Biochemist: How does a small protein grip a surface where greasy side chains lie among charged ones, beside a strand with backbone groups to satisfy? Our target is a TPM domain-containing protein from Pseudomonadota, possibly just one domain of it.

Target sequence: MAQIWGRLRRFLAHRWIDVGDAHKALPRAALERLERRISASEQRHTGEVCICVEAALPTSYLLRDATPRERAVAMFGKLRVWDTEHNNGVLIYLLLAEHAIELVADRGLNRHVDAPHWQAVVAQLGQVLRRGSVEDGLTTALEEVSAVLVMHFPQAQGTPRTNSLPDHIELR

The starting minibinder, 81 residues long: SSAHHRKVKKQFEEGTREVEARKVEIRAAAERIKKALGLKSEADLRALQIFVEAAMEMVEDTFFVNLYLKDGAEPVSINWN

Predicted starting complex, target first:
Amino acid sequence: MAQIWGRLRRFLAHRWIDVGDAHKALPRAALERLERRISASEQRHTGEVCICVEAALPTSYLLRDATPRERAVAMFGKLRVWDTEHNNGVLIYLLLAEHAIELVADRGLNRHVDAPHWQAVVAQLGQVLRRGSVEDGLTTALEEVSAVLVMHFPQAQGTPRTNSLPDHIELR
Amino acid sequence: SSAHHRKVKKQFEEGTREVEARKVEIRAAAERIKKALGLKSEADLRALQIFVEAAMEMVEDTFFVNLYLKDGAEPVSINWN
């Protein structure tokens, strides 16, 4: 009984939001600033950082009562965040309809960073999102993730970087 | 690491081809249903298209989730409200 009511509320929340709301949260200028920040940080490490901001889950997820976690793992695969030489890709996934944050770190990072550290990064992102802009929150999270990558996977000075992900930010 | 990465890349390429083949099958089945039921109204055609898109998305995302959950990637979740 209560579960059916909650699923209806969830469905309606997802139907009242669309990709336009994602673009409001991250206007073109904000996207360009974040993209430049990711690209600049990648000169200092060998990893990959991707950001996905999605307004609402696909209808199939709502019909299956599937989770933002499942979507974030699917997006990790679809955006090829796994496609790194050292298994050091990170996806930051935001689902606006549910105010959900998912961070998916590949196995190379799990050898250096434990779950409580990532929980702290995600918690800080959540705090900034509640008080400020999506850009400010993502900038803070990107800085913390980038610092981890620079510490454990530094890029040698003068070594050419292979660009494996041309677009680092996905809005849907 | 290198051998594992090549294995995942091979699985990705092979699985992607299989997913695309299944999408083709789903679209073909939808055409057969459309003809068999005589669907002509804009509302019926829209409903069929929504179902087809949901089925194709489910096939694709199920593949990617299974690929990486078996590989041990673990998301860290929080709700910011």

Structural biologist: It meets the target with two helices, a strand and a short tail. All structures and binding effects here are computed predictions, with no laboratory measurement behind them. Each round compares one mutation with the template, the best design so far.

Biochemist: True or false: W to H at position 80 would outperform the starting design.

Structural biologist: False, it is predicted to underperform. The binder's W80 lies against target residues including L96, I101, G126 and L129, while its backbone hydrogen-bonds to H99 and R130. With histidine, the binder cannot be placed reliably. I infer that the smaller, more polar ring fills this pocket poorly. W80 stays.

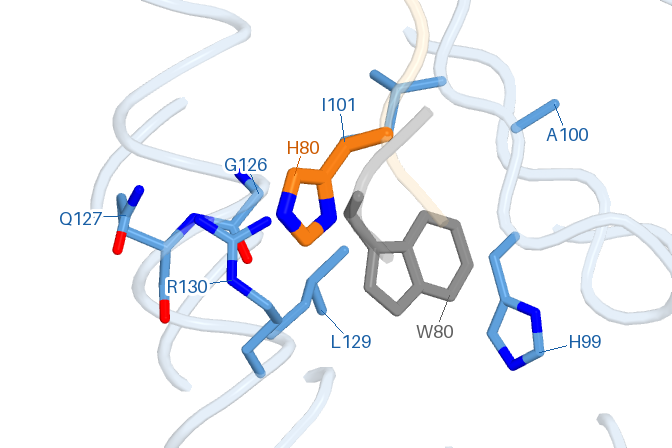
W to H at position 80, overlaid on the earlier pose, with the old side chain gray, the new one orange and target residues including H99, I101 and L129 blue. These views use one predicted model apiece and draw its polar contacts as dashes; the text counts only contacts that most of the models share.

Biochemist: Is Y to M at position 68 favourable or unfavourable?

Structural biologist: Favourable, with a large predicted gain, and it becomes the template. On the second helix, tyrosine touches the target's F76, G77 and W82 and hydrogen-bonds to W82. Methionine gives up that bond, keeps the packing and reaches V73. The binder's E74 also gains a backbone bond to target A105. This greasy patch probably prefers a side chain with no hydroxyl to bury.

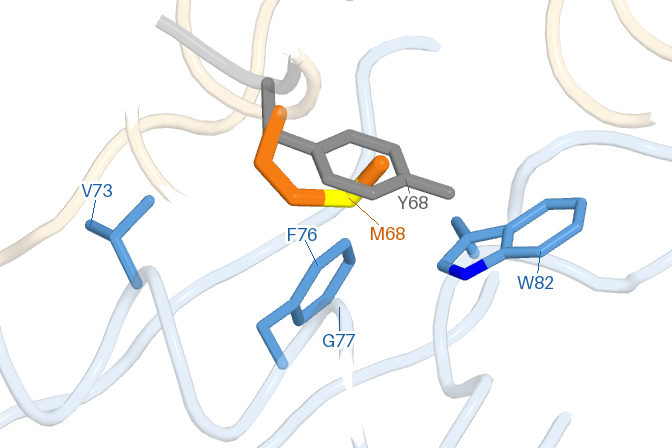
Y to M at position 68, with target V73, F76, G77 and W82.

Biochemist: Is V to R at position 65 worth it?

Structural biologist: Not for binding; no change is expected. Both residues rest against the target's E70, V73 and A74, so arginine's hydrocarbon stem may stand in for valine. The template keeps V65.

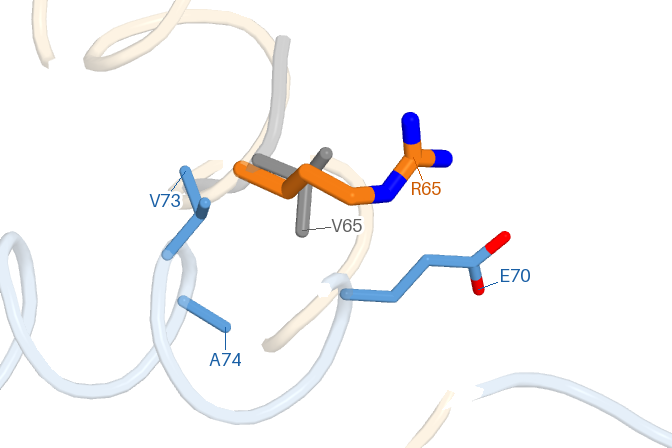
V to R at position 65, with target E70, V73 and A74.

Biochemist: Is F to R at position 12 likely to make the binder stickier?

Structural biologist: No, predicted binding is unchanged. From the first helix, phenylalanine touches the target's R80 and W82, while arginine touches only W82. The R80 contact seems dispensable. F12 remains.

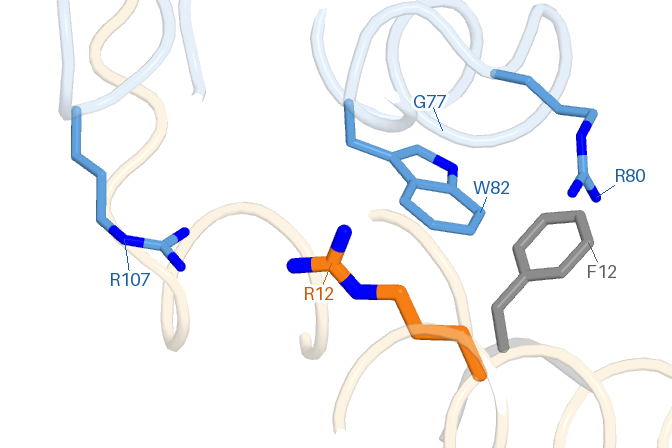
F to R at position 12, near target R80 and W82.

Biochemist: Suppose we take F to L at position 64. An upgrade?

Structural biologist: Yes, a predicted upgrade, and it is carried forward. Leucine meets the same target residues as phenylalanine: A74, G77 and K78. Elsewhere, the backbone of binder D71 gains a hydrogen bond to target R107. A smaller side chain may settle more easily against the target helix, though the contacts alone don't establish why.

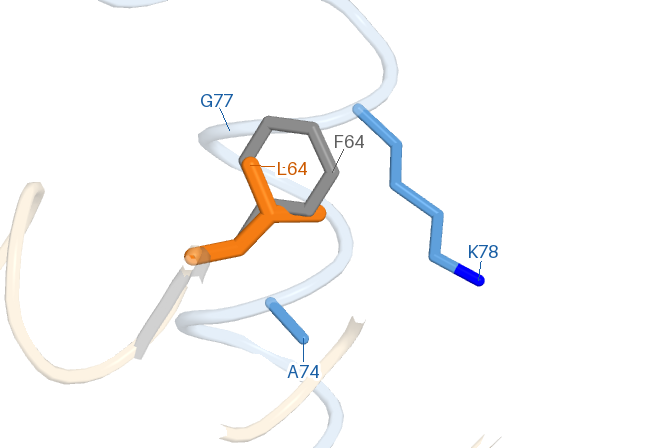
F to L at position 64, with target A74, G77 and K78.

Biochemist: Up, down or flat for N to H at position 81?

Structural biologist: Flat, by prediction. Either residue at the binder's tip leans on the target's H99, so the template is unchanged.

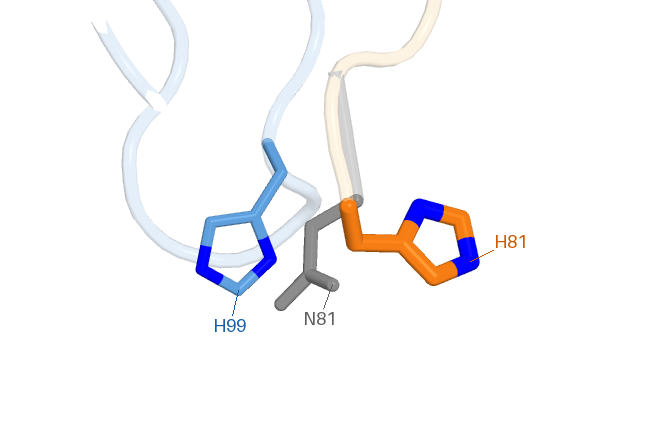
N to H at position 81, beside target H99.

Biochemist: True or false: W to Y at position 80 would beat the template.

Structural biologist: False, the two are predicted to tie. Tyrosine loses side-chain packing with the target's L96 and R130 but preserves the backbone bonds and the rest of the pocket, including L94, I101 and L129. Given the histidine round, a large aromatic ring seems to be what counts. W80 is retained.

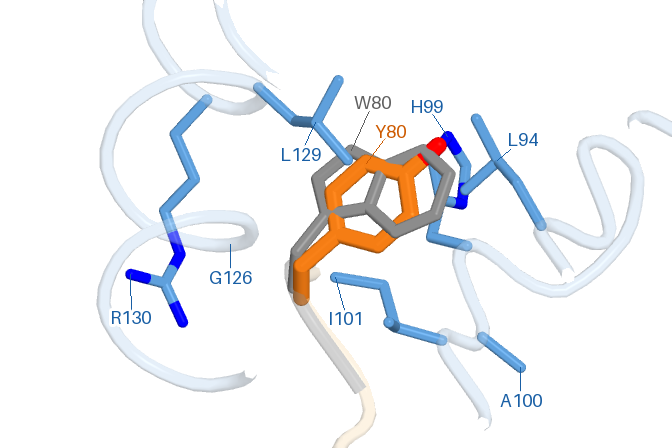
W to Y at position 80, among target L94, H99, I101 and L129.

Biochemist: Would you call V to T at position 65 favourable or unfavourable?

Structural biologist: Neither; it is modelled as neutral. Threonine adds a hydrogen bond to the backbone of target E70 and loses touch with A74. A new bond may only repay the cost of taking a hydroxyl out of water. V65 stays.

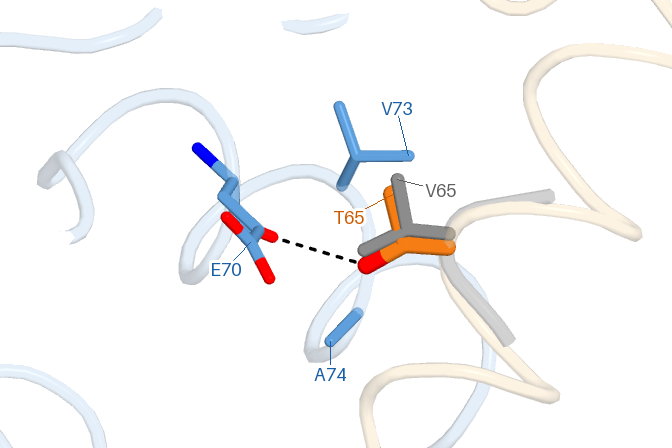
V to T at position 65, with target E70, V73 and A74.

Biochemist: What about D to R at position 71? Worth making?

Structural biologist: Not for binding, which is expected to hold level. Aspartate forms a salt bridge with the target's R107 but sits near its negative D106. Arginine reverses this, pairing with D106 and facing positive R107, while also reaching target W82 and N87. Either charge brings both attraction and repulsion, which may explain the tie. D71 remains.

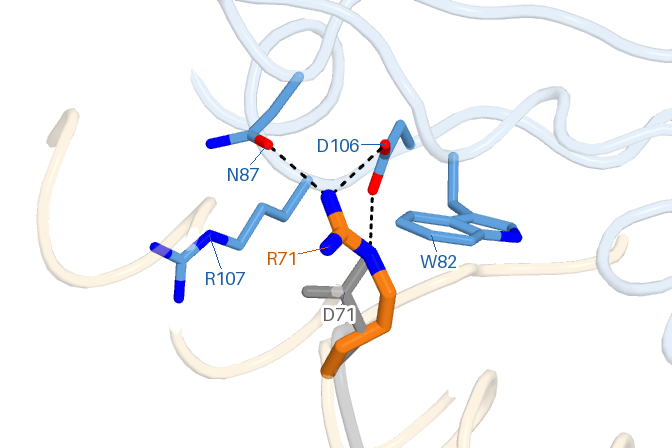
D to R at position 71, with target W82, N87, D106 and R107.

Biochemist: Would S to H at position 77 make it stickier?

Structural biologist: No, computed binding is about the same. Both residues hydrogen-bond to the target's E102, and histidine adds packing there and on A100. A few contacts from the binder's helices disappear, perhaps offsetting that. The template keeps serine.

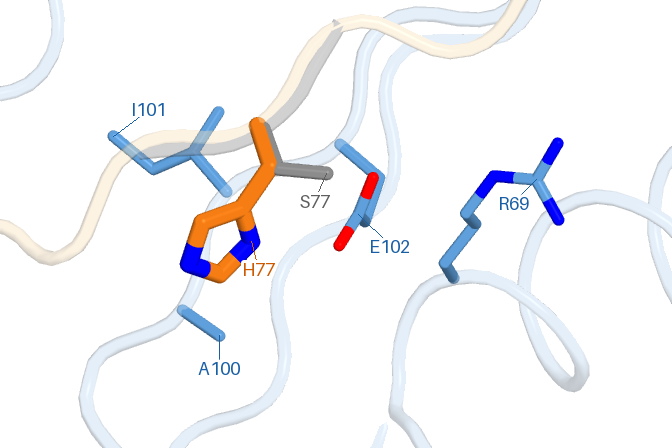
S to H at position 77, near target A100 and E102.

Biochemist: Say someone makes F to Y at position 12. Is that an upgrade?

Structural biologist: No, the prediction is more of a wash. The ring still lies against the target's R80 and W82, and the added hydroxyl bonds to the backbone of G77 with no evident benefit. F12 stays.

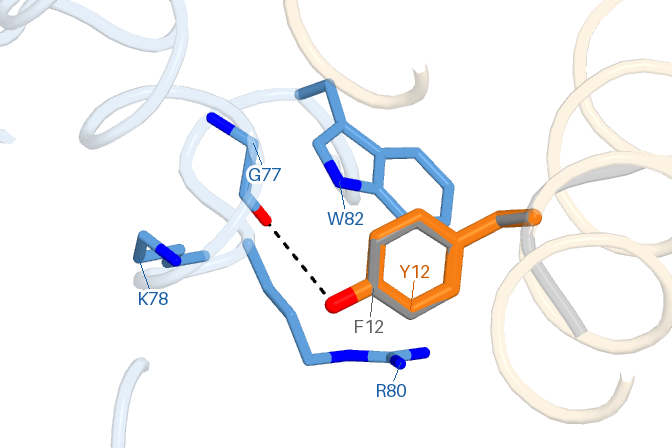
F to Y at position 12, with target G77, R80 and W82.

Biochemist: Does H to A at position 5 send binding up, down or leave it flat?

Structural biologist: Flat, as modelled. Histidine hydrogen-bonds to the target's D83 and the backbone of T84, whereas alanine makes no lasting contact. Those loop contacts apparently contribute little. The template retains H5.

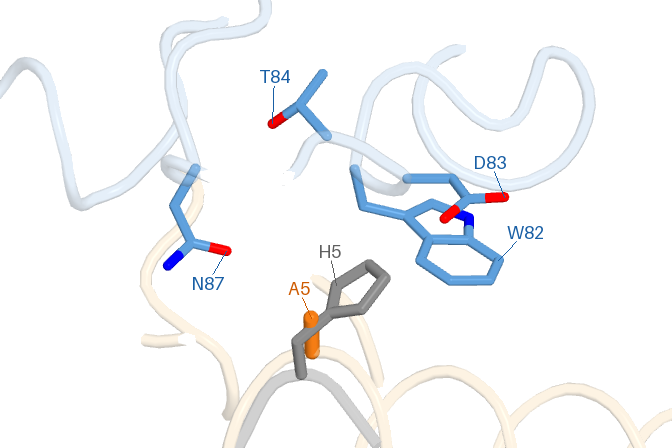
H to A at position 5, near target D83 and T84.

Biochemist: True or false: M to R at position 68 would bind better than the template.

Structural biologist: False, it is predicted to bind worse. Arginine still touches the target's V73 and F76 and bonds to the backbone of A105, but it leaves G77 and W82. Placing a charge in this nonpolar patch probably costs more than the bond returns. M68 stays.

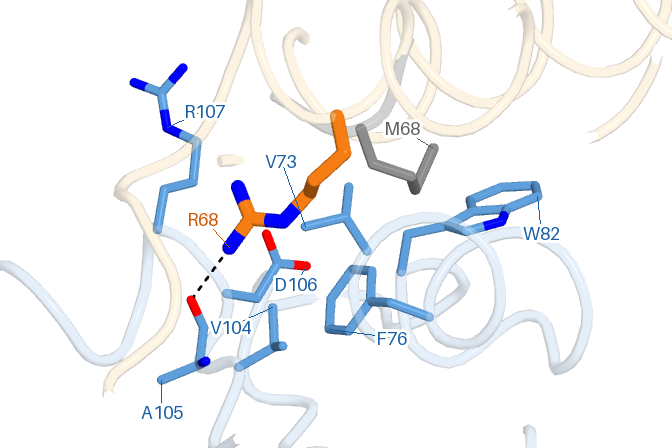
M to R at position 68, with target V73, F76, W82 and A105.

Biochemist: Favourable or unfavourable: D to N at position 61?

Structural biologist: Unfavourable in the prediction. Aspartate forms salt bridges with the target's R71 and K78. Asparagine keeps a hydrogen bond to target Y61 and adds one to E70, but both bridges vanish and the binder shifts. Since the two side chains are so alike in shape, the lost charge is the likely cause. D61 is kept.

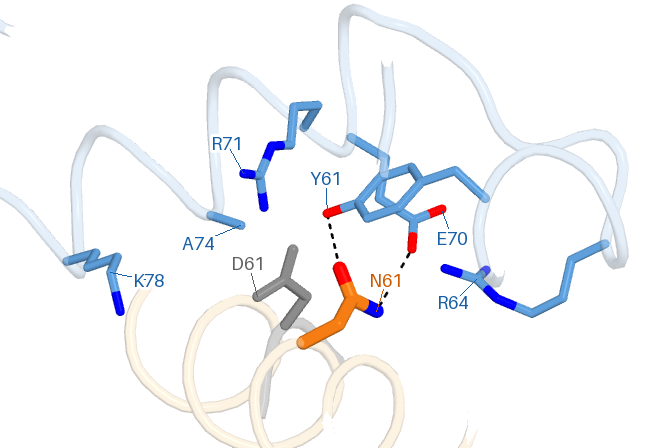
D to N at position 61, with target Y61, E70, R71 and K78.

Biochemist: I'm wondering about M to A at position 58. Worth it?

Structural biologist: Probably, yes. A gain is predicted, and this becomes the template. Alanine touches the target's R64 as methionine does. Meanwhile binder F51 reaches target L63 and binder N79 bonds to the backbone of target H99, although a few other contacts go. Removing bulk may let the helix seat better.

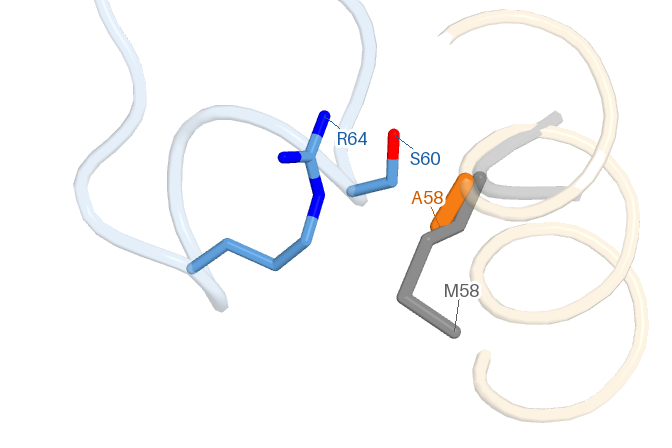
M to A at position 58, with target S60 and R64.

Biochemist: Is M to F at position 68 likely to give a stickier binder?

Structural biologist: No, binding is expected to be similar. Phenylalanine covers the target's F76, G77 and W82 but misses V73, just as tyrosine does. That suggests tyrosine's drawback lies in its hydroxyl more than in the missing V73 contact. Methionine remains.

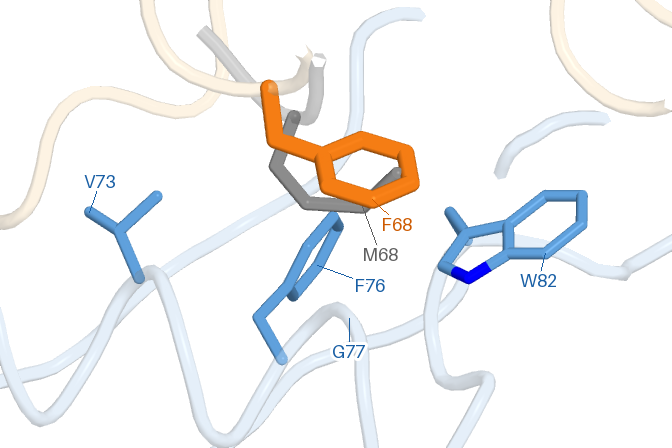
M to F at position 68, with target V73, F76, G77 and W82.

Biochemist: Suppose N to H at position 81 goes into the current template. An upgrade now?

Structural biologist: No, another predicted wash. Here asparagine touches and hydrogen-bonds to the target's H99, while histidine only grazes R130. The tip seems to matter little, and N81 stays.

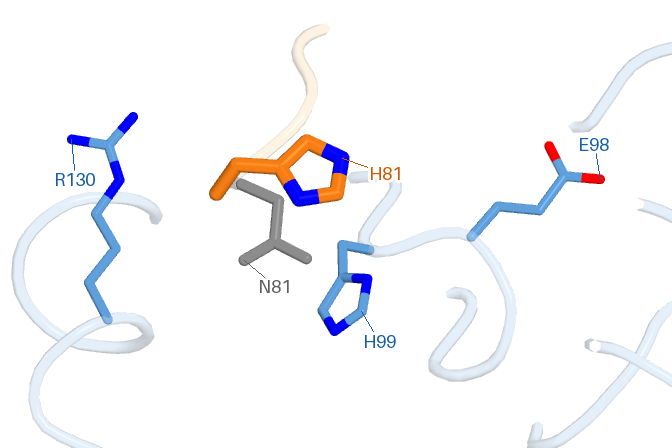
N to H at position 81, near target E98, H99 and R130.

Biochemist: Which design comes out best overall?

Structural biologist: The one combining Y to M at position 68, F to L at position 64 and M to A at position 58. It is predicted to bind far better than the start, with a confidently modelled interface.

Its sequence: SSAHHRKVKKQFEEGTREVEARKVEIRAAAERIKKALGLKSEADLRALQIFVEAAMEAVEDTFLVNLMLKDGAEPVSINWN

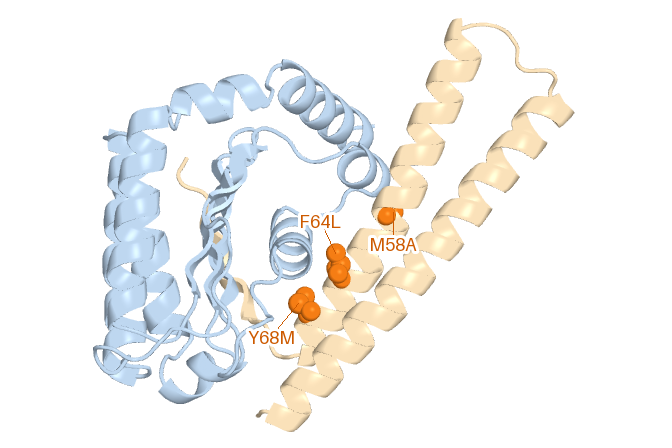
The final complex, with the target pale blue, the binder pale orange and the side chains that differ from the start as orange spheres.

Biochemist: So what does this target want from a binder?

Structural biologist: Along the binder's second helix, the predictions favour a negative charge at 61, between the target's R71 and K78, and a nonpolar residue at 68, methionine or phenylalanine, against the target's F76 and W82. They also prefer less bulk nearby: alanine at 58 and leucine at 64.

In the modelled complex, the binder's E74, V76 and I78 pair backbone to backbone with the target's A105, L103 and I101, though no round mutates them. Just beyond, position 80 does best with a large aromatic, tryptophan or tyrosine.

Binder positions 5, 12, 65, 71, 77 and 81 tolerate the mutations tried, and extra hydrogen bonds there bring no predicted gain. The predictions argue against tyrosine or arginine at 68, histidine at 80 and neutralising the charge at 61.